# Side-chain edits in a nanobody against a DUF4178 domain

The surface covered by this nanobody consists of β-strands and adjoining loops, where aromatic and aliphatic patches lie among polar and charged side chains. It belongs to the target, a DUF4178 domain-containing protein from Bacteroidota, of which the sequence here may be one domain.

Target sequence: MKGEEIIGSCIGKPLYGGKIQSFVLNGELIDKINVTFLKFDKWIRIVSTDEITTVEHEDNSFDKINSYGDDEFFYPIEKIEIDFSDFKKYKGKELLKWKELVWKNDNKMSFGINLYFENDLNLIIHNETIPDNNNKYIFENNLPKDLIEK

Starting nanobody: QVQLQESGGGLVAAGGSLRLSCAASGNTSSIRITGWYRQAPGKERELVASISSRGIILYADSVKGRFTISRDNAKNTVYLAMASLKPEDTAVYYCAARVRLDPPGRNQGNPRKDYWGQGTQVTVSS

This is the structural model for those sequences.
């Protein structure tokens, strides 16, 4: 996983909010959850794709340009809770630890992250293998099929 | 843009073998995952086997141990070797490629598009 130091710096800090970036191609929604943004003391971005999970700092510039080629490529950004109301319960909760989600038989293949919050709350951000390579949320400590914690 | 051409389908007796080929052309360096899917009459299209650009291979449980997916990068071709064929393997077999897009501006995620071949019929007689 890339960005262990970045997500590690969020331990002990409350989650203030989150946003998702979707991807629309020629007016068709392709990915609902293309990028996840979470705000602790600073914004971070989380992406799971191509058997890699990446956490990076986000400088809050992600809203400036979200459409290209006369709207051929469109990247709308919304608050997570607009489409995922369960996210509301995580606001104000401190991050306690995190675990990378890896393929059960090869821990170099990364498919997401399990975030552990106060009050036994878990937010799982994961990607499935083929045929669906989209990021998805699970709002409980229930691992996706064929994934284990590393 | 990616174009996919399937070949190698046909009629075969139960217990027989076939080898399907999926030749890719166009912007093939952008392909991240290539897969074989099948659709029998009246059924939904289902994944049969896939291979990622990193060599991750996945099989449907119904074909595991009988089918083998492989790739020849020099020819931009993905193969599906099918052995011990059963009448229930009868379907139109489709090749699909999942391509990472390279749109203008900051690519903050996993923008992708799927390309499909036209399909090749596999019929397994009893």

Numbering is sequential along each chain and follows no antibody scheme. All edits are to the binder, whose variable loops are CDR1, CDR2 and CDR3. The structures are models, so every effect on binding is a prediction and none is a measurement.

## 1. Arginine 106 to asparagine

Changing arginine 106 to asparagine in CDR3 is computed to be neutral, and the starting design remains the running best. Arg106 forms a salt bridge with target Glu58 but lies near the like charge of target Arg45. Asparagine gives up both, and in a shifted pose its backbone hydrogen-bonds to target Tyr75. The lost attraction and relieved repulsion may roughly cancel.

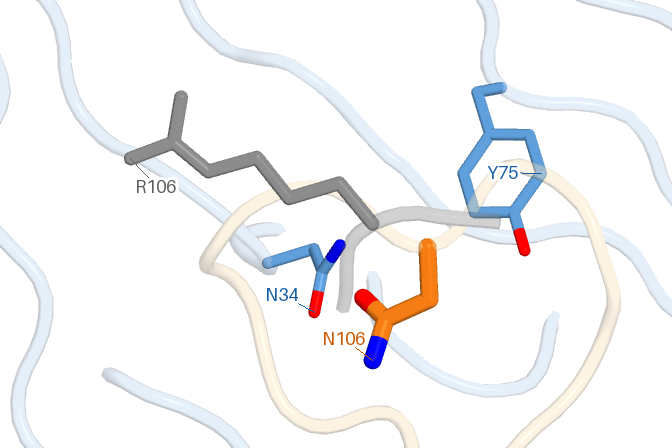
Arginine 106 (gray) to asparagine (orange), with target Asn34 and Tyr75 (blue) and the old binder laid onto the new pose. Dashes in these pictures mark polar contacts in a single prediction; the discussion ignores those that don't recur across predictions.

## 2. Glycine 109 to glutamine

The CDR3 edit of glycine 109 to glutamine is predicted to diminish binding and is dropped. Gly109 only grazes target strand residues Asn34, Val35, Arg45 and Val47. With glutamine, the binder cannot be placed reliably, which suggests that a side chain crowds the strands or alters the loop's shape.

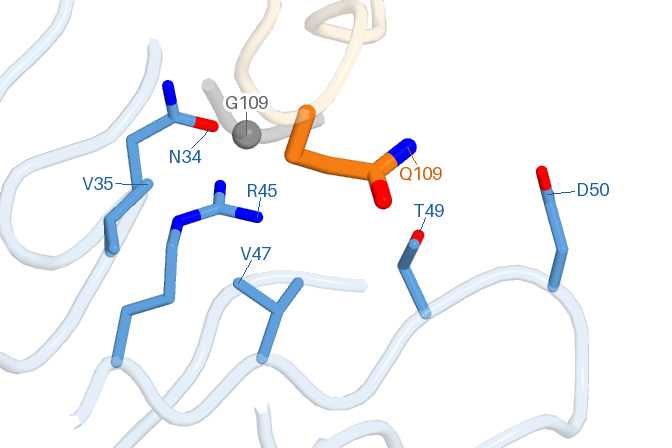
Glycine 109 to glutamine, with target Asn34, Val35, Arg45, Val47, Thr49 and Asp50.

## 3. Glycine 109 to leucine

Glycine 109 to leucine also ranks worse, so glycine stays. A hydrophobic side chain might seem to suit target Val35 and Val47, yet no dependable pose emerges. Since polar and nonpolar replacements both fare poorly, size or backbone flexibility probably matters more than polarity.

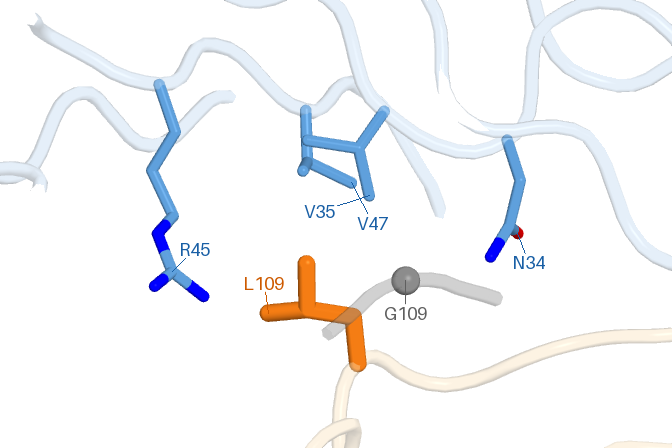
Glycine 109 to leucine, with target Asn34, Val35, Arg45 and Val47.

## 4. Arginine 112 to proline

In CDR3, arginine 112 to proline is computed to be unfavorable and is discarded. Arg112 makes a salt bridge to target Asp31 and rests against target Asn134, to which it hydrogen-bonds. The proline variant's placement is uncertain. Either the missing contacts or proline's restricted backbone could be responsible.

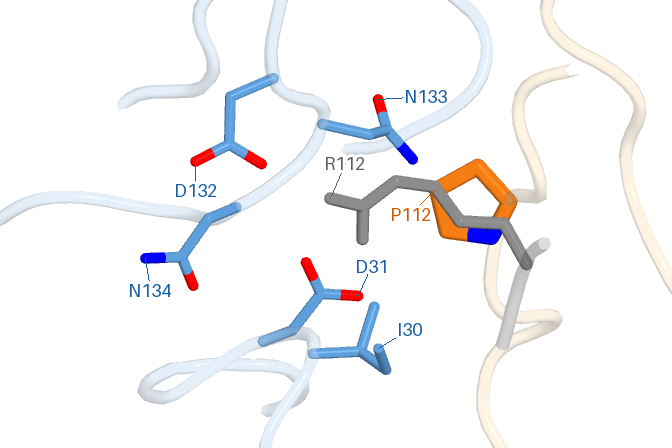
Arginine 112 to proline, with target Ile30, Asp31 and Asp132 to Asn134.

## 5. Serine 50 to threonine

Predicted binding is about unchanged by serine 50 to threonine in CDR2, and serine is retained. Ser50 lies against target Ile130, whereas threonine only brushes target Thr129. Elsewhere, binder Asp61 approaches the like-charged target Asp146. The added methyl group brings no evident benefit.

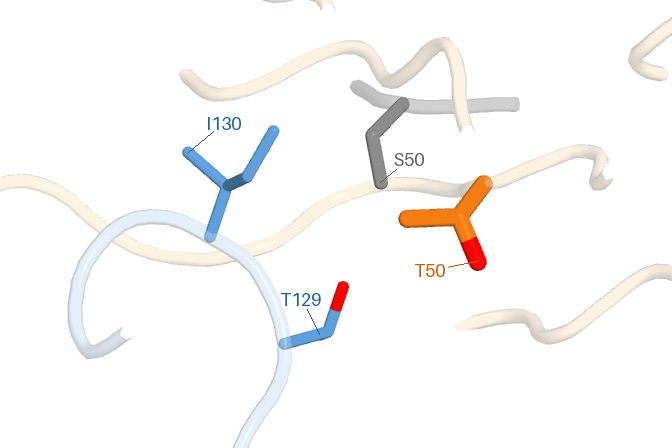
Serine 50 to threonine, with target Thr129 and Ile130.

## 6. Arginine 112 to alanine

Arginine 112 to alanine ranks about level with the running best, which stands. Alanine makes only marginal contact with target Ile30 and Asp31, giving up the salt bridge and the bond to target Asn134. Binder Asn110 loses hydrogen bonds too. Arginine thus seems to offer little net benefit here, making backbone restriction the likelier explanation for proline's result.

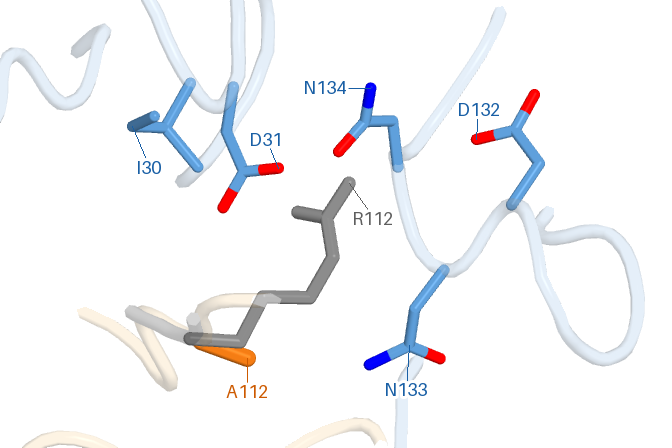
Arginine 112 to alanine, with target Ile30, Asp31 and Asp132 to Asn134.

## 7. Proline 111 to aspartate

Changing proline 111 to aspartate in CDR3 is predicted to boost binding and gives a new running best. Proline rests on target Phe23. Aspartate instead lies against target Tyr75 and hydrogen-bonds to it and to target Asn34, which it also engages through its backbone.

Nearby, binder Asn110 gains a main-chain pairing with target Asn34, and binder Arg112 switches its salt bridge from target Asp31 to Asp50. Aspartate plausibly helps both by accepting hydrogen bonds and by freeing the backbone to settle along the strand.

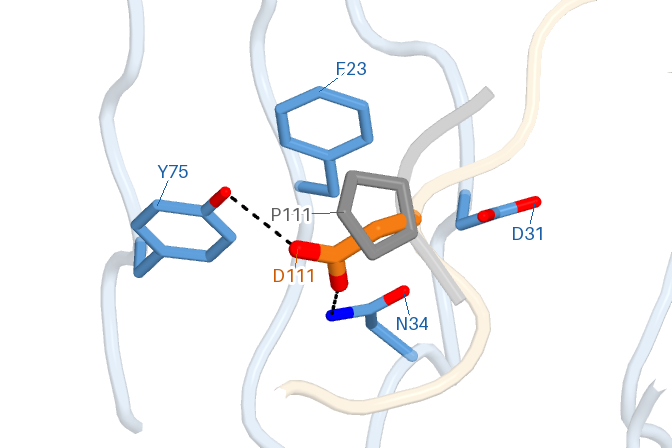
Proline 111 to aspartate, with target Phe23, Asp31, Asn34 and Tyr75.

## 8. Arginine 106 to asparagine

Repeated in the binder carrying Asp111, arginine 106 to asparagine ranks worse and is not kept. Arg106 now hydrogen-bonds to target Gln21 and lies against target Tyr68 and Tyr75, while asparagine finds no steady partner. The salt bridge from binder Arg32 to target Asp50 also disappears. An edit that is neutral in trial 1 probably costs more here because arginine has found more suitable neighbors.

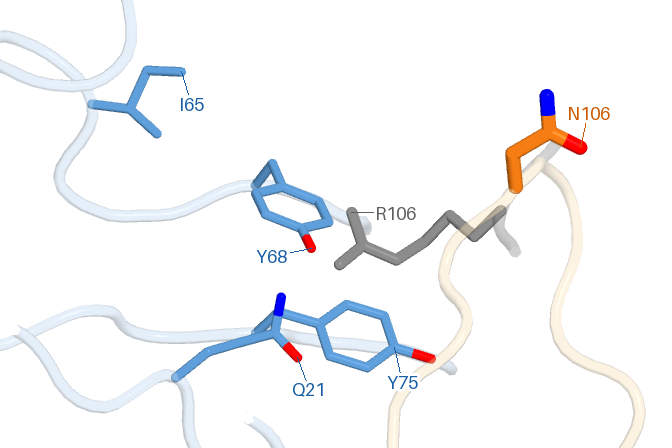
Arginine 106 to asparagine, with target Gln21, Ile65, Tyr68 and Tyr75.

## 9. Arginine 54 to tyrosine

The CDR2 edit of arginine 54 to tyrosine is computed to be unfavorable, so arginine remains. Arg54 donates hydrogen bonds to the backbone of target Asp50 and Glu51 and leans on target Ile52. Tyrosine only skims this acidic loop, and binder Arg32 loses its salt bridge to it. A rigid, neutral ring appears a poor substitute for a flexible, positive donor.

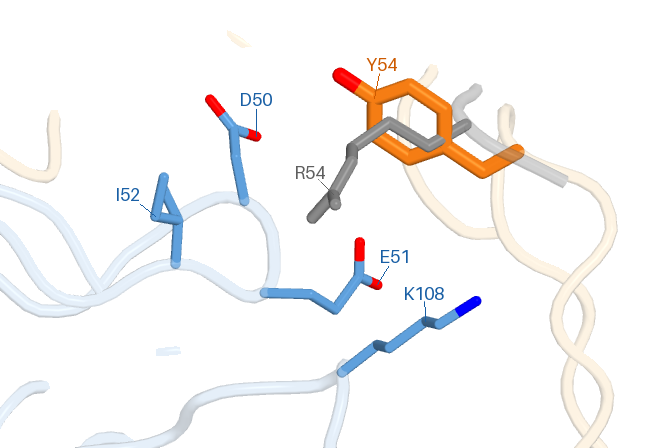
Arginine 54 to tyrosine, with target Asp50, Glu51, Ile52 and Lys108.

## 10. Asparagine 110 to glutamine

Lengthening asparagine 110 to glutamine in CDR3 is predicted to diminish binding, and the edit is set aside. Asn110 pairs its backbone with that of target Asn34 and hydrogen-bonds to target Thr49. Glutamine reaches target Asp31, Ile33, Asn134 and Asn135, but gives up the main-chain pairing and the Thr49 hydrogen bond. The shorter amide's geometry may matter more than the wider spread of contacts.

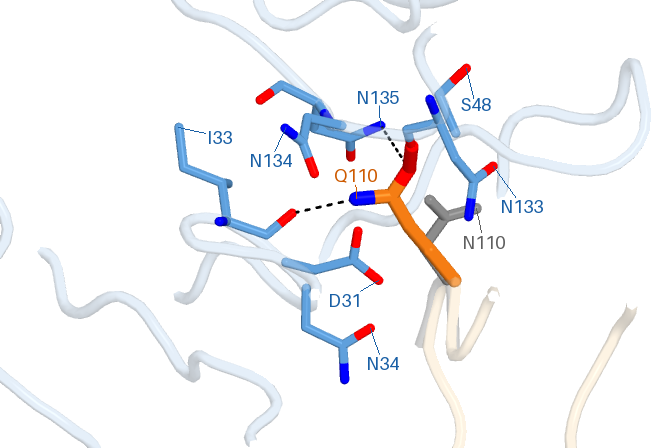
Asparagine 110 to glutamine, with target Asp31, Ile33, Asn34, Ser48 and Asn133 to Asn135.

## 11. Arginine 54 to leucine

Arginine 54 to leucine ranks far worse and is rejected. Leucine's side chain cannot reproduce the hydrogen bonds to the backbone of target Asp50 and Glu51, and the variant has no trustworthy pose. Together with the tyrosine result, this suggests that the acidic loop needs a charged donor more than hydrophobic bulk at this position.

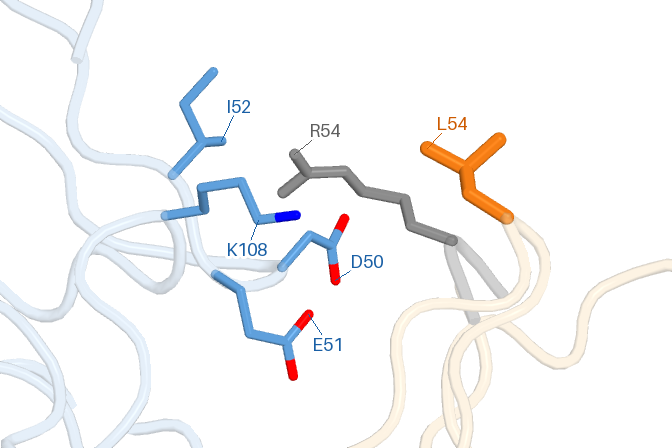
Arginine 54 to leucine, with target Asp50, Glu51, Ile52 and Lys108.

## 12. Arginine 112 to methionine

Arginine 112 to methionine is computed to be favorable and joins Asp111 in the running best. Methionine trades arginine's salt bridge with target Asp50 for packing against that residue, and its backbone hydrogen-bonds to target Asn133.

Binder Arg100 and Asn110 gain hydrogen bonds to target Thr49 and Asn127, respectively, and binder Asp61 forms a salt bridge with target Lys104. As alanine suggested earlier, charge seems dispensable here, and a long neutral chain may let its neighbors fit better.

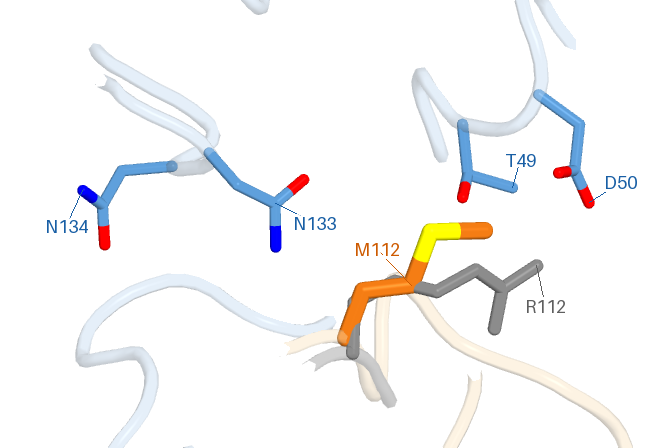
Arginine 112 to methionine, with target Thr49, Asp50, Asn133 and Asn134.

## 13. Isoleucine 56 to leucine

In CDR2, isoleucine 56 to leucine ranks better and is carried forward. Isoleucine contacts target Met109, whereas leucine nestles against target Glu51, Trp103 and Phe111. Moving the branch one carbon outward likely improves the fit to this aromatic patch.

The surroundings also rearrange. Binder Leu47 meets target Ile130 and binder Arg54 adds packing against target Glu51 and Met109, while some contacts are lost, including the salt bridge from binder Asp61.

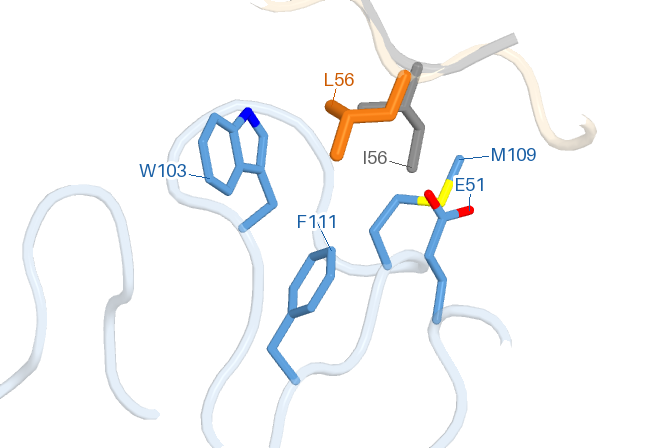
Isoleucine 56 to leucine, with target Glu51, Trp103, Met109 and Phe111 and the old binder laid onto the new pose.

## 14. Serine 50 to threonine

In this running best, serine 50 to threonine is again computed to be neutral and is not adopted. Threonine presses against target Ile130, which serine now scarcely reaches, but binder Ile33 loses its contact with the same residue. One contact seems simply to replace another.

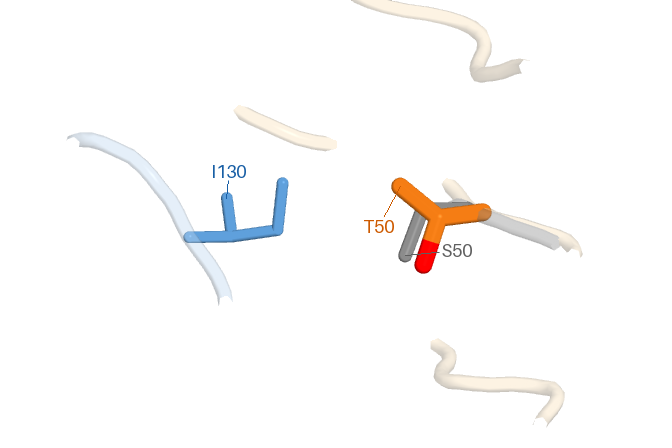
Serine 50 to threonine, with target Ile130.

## 15. Proline 103 to arginine

The CDR3 edit of proline 103 to arginine ranks about the same, so proline stays. Arginine preserves the contact with target Phe73 and adds a salt bridge to target Asp70. However, binder Ile33 and Lys113 lose their packing with target Ile130 and Leu25, respectively, which may offset the gain.

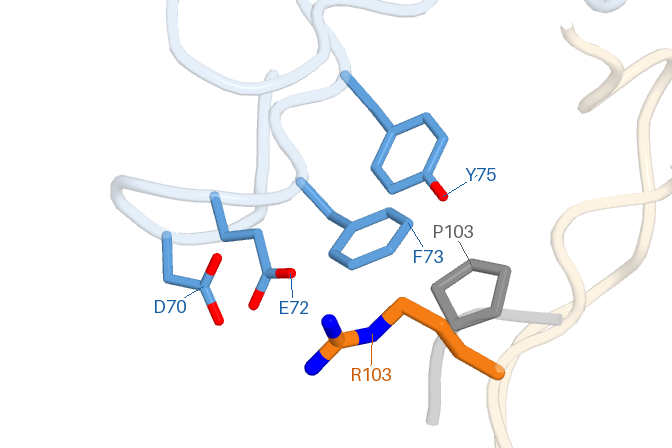
Proline 103 to arginine, with target Asp70, Glu72, Phe73 and Tyr75.

## 16. Glycine 109 to tyrosine

Glycine 109 to tyrosine is predicted to diminish binding, leaving the running best unchanged. Where glycine makes only faint contact, tyrosine lies across target Arg45 and Val47, hydrogen-bonds to target Glu56 and bonds through its backbone to target Thr49. These added contacts do not explain the result. As with glutamine and leucine, the loop may depend on glycine's small size or flexibility.

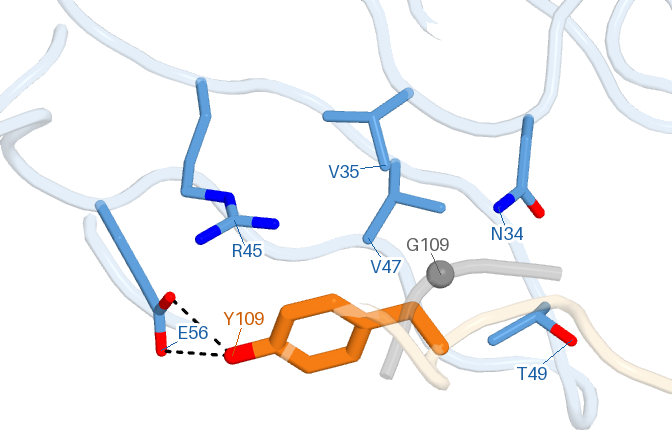
Glycine 109 to tyrosine, with target Asn34, Val35, Arg45, Val47, Thr49 and Glu56.

## The resulting design

The overall best combines proline 111 to aspartate, arginine 112 to methionine and isoleucine 56 to leucine. It ranks far better than the starting nanobody, and its interface is predicted with confidence.

Final nanobody: QVQLQESGGGLVAAGGSLRLSCAASGNTSSIRITGWYRQAPGKERELVASISSRGLILYADSVKGRFTISRDNAKNTVYLAMASLKPEDTAVYYCAARVRLDPPGRNQGNDMKDYWGQGTQVTVSS

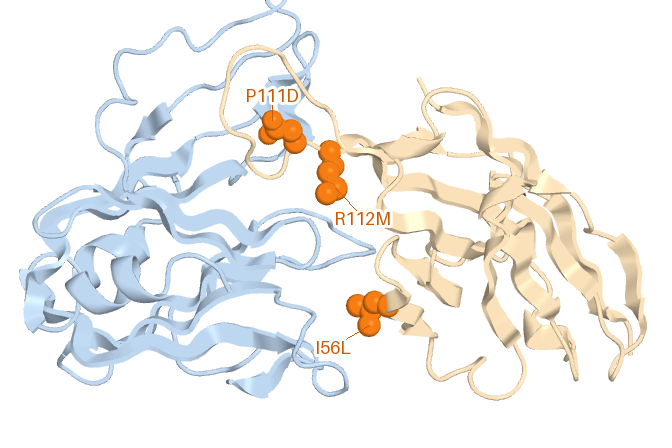
The whole final complex, with the target in pale blue, the binder in pale orange and the changed side chains Leu56, Asp111 and Met112 as orange spheres.

## What this target wants from a binder

The predictions favor positive hydrogen-bond donors around the acidic loop of target Asp50 and Glu51. Binder Arg32 and Arg100, neither of them edited, form salt bridges there. Binder Arg54 bonds to the loop's backbone and is preferred over tyrosine and especially leucine. More charge is not always useful, since methionine outranks arginine at binder position 112.

Along the strands, the models favor glycine at binder position 109, followed by short polar side chains. Binder Asn110 engages target Asp31, Asn34 and Thr49, while binder Asp111 bonds to target Asn34 and Tyr75. With that aspartate present, arginine is preferred to asparagine at binder position 106.

The hydrophobic patches take aliphatic partners. Binder Leu56 fits target Trp103 and Phe111, binder Ile33 and Leu47 cover target Ile130, and binder Leu101 spans target Phe23, Leu25 and Phe73. Of these, only position 56 is tested directly.

The predictions argue against bulk at binder position 109, a longer amide at 110, proline at 112 and loss of arginine at 54. Threonine at 50 and arginine at 103 bring no computed gain, so an added contact is best judged alongside whatever it displaces.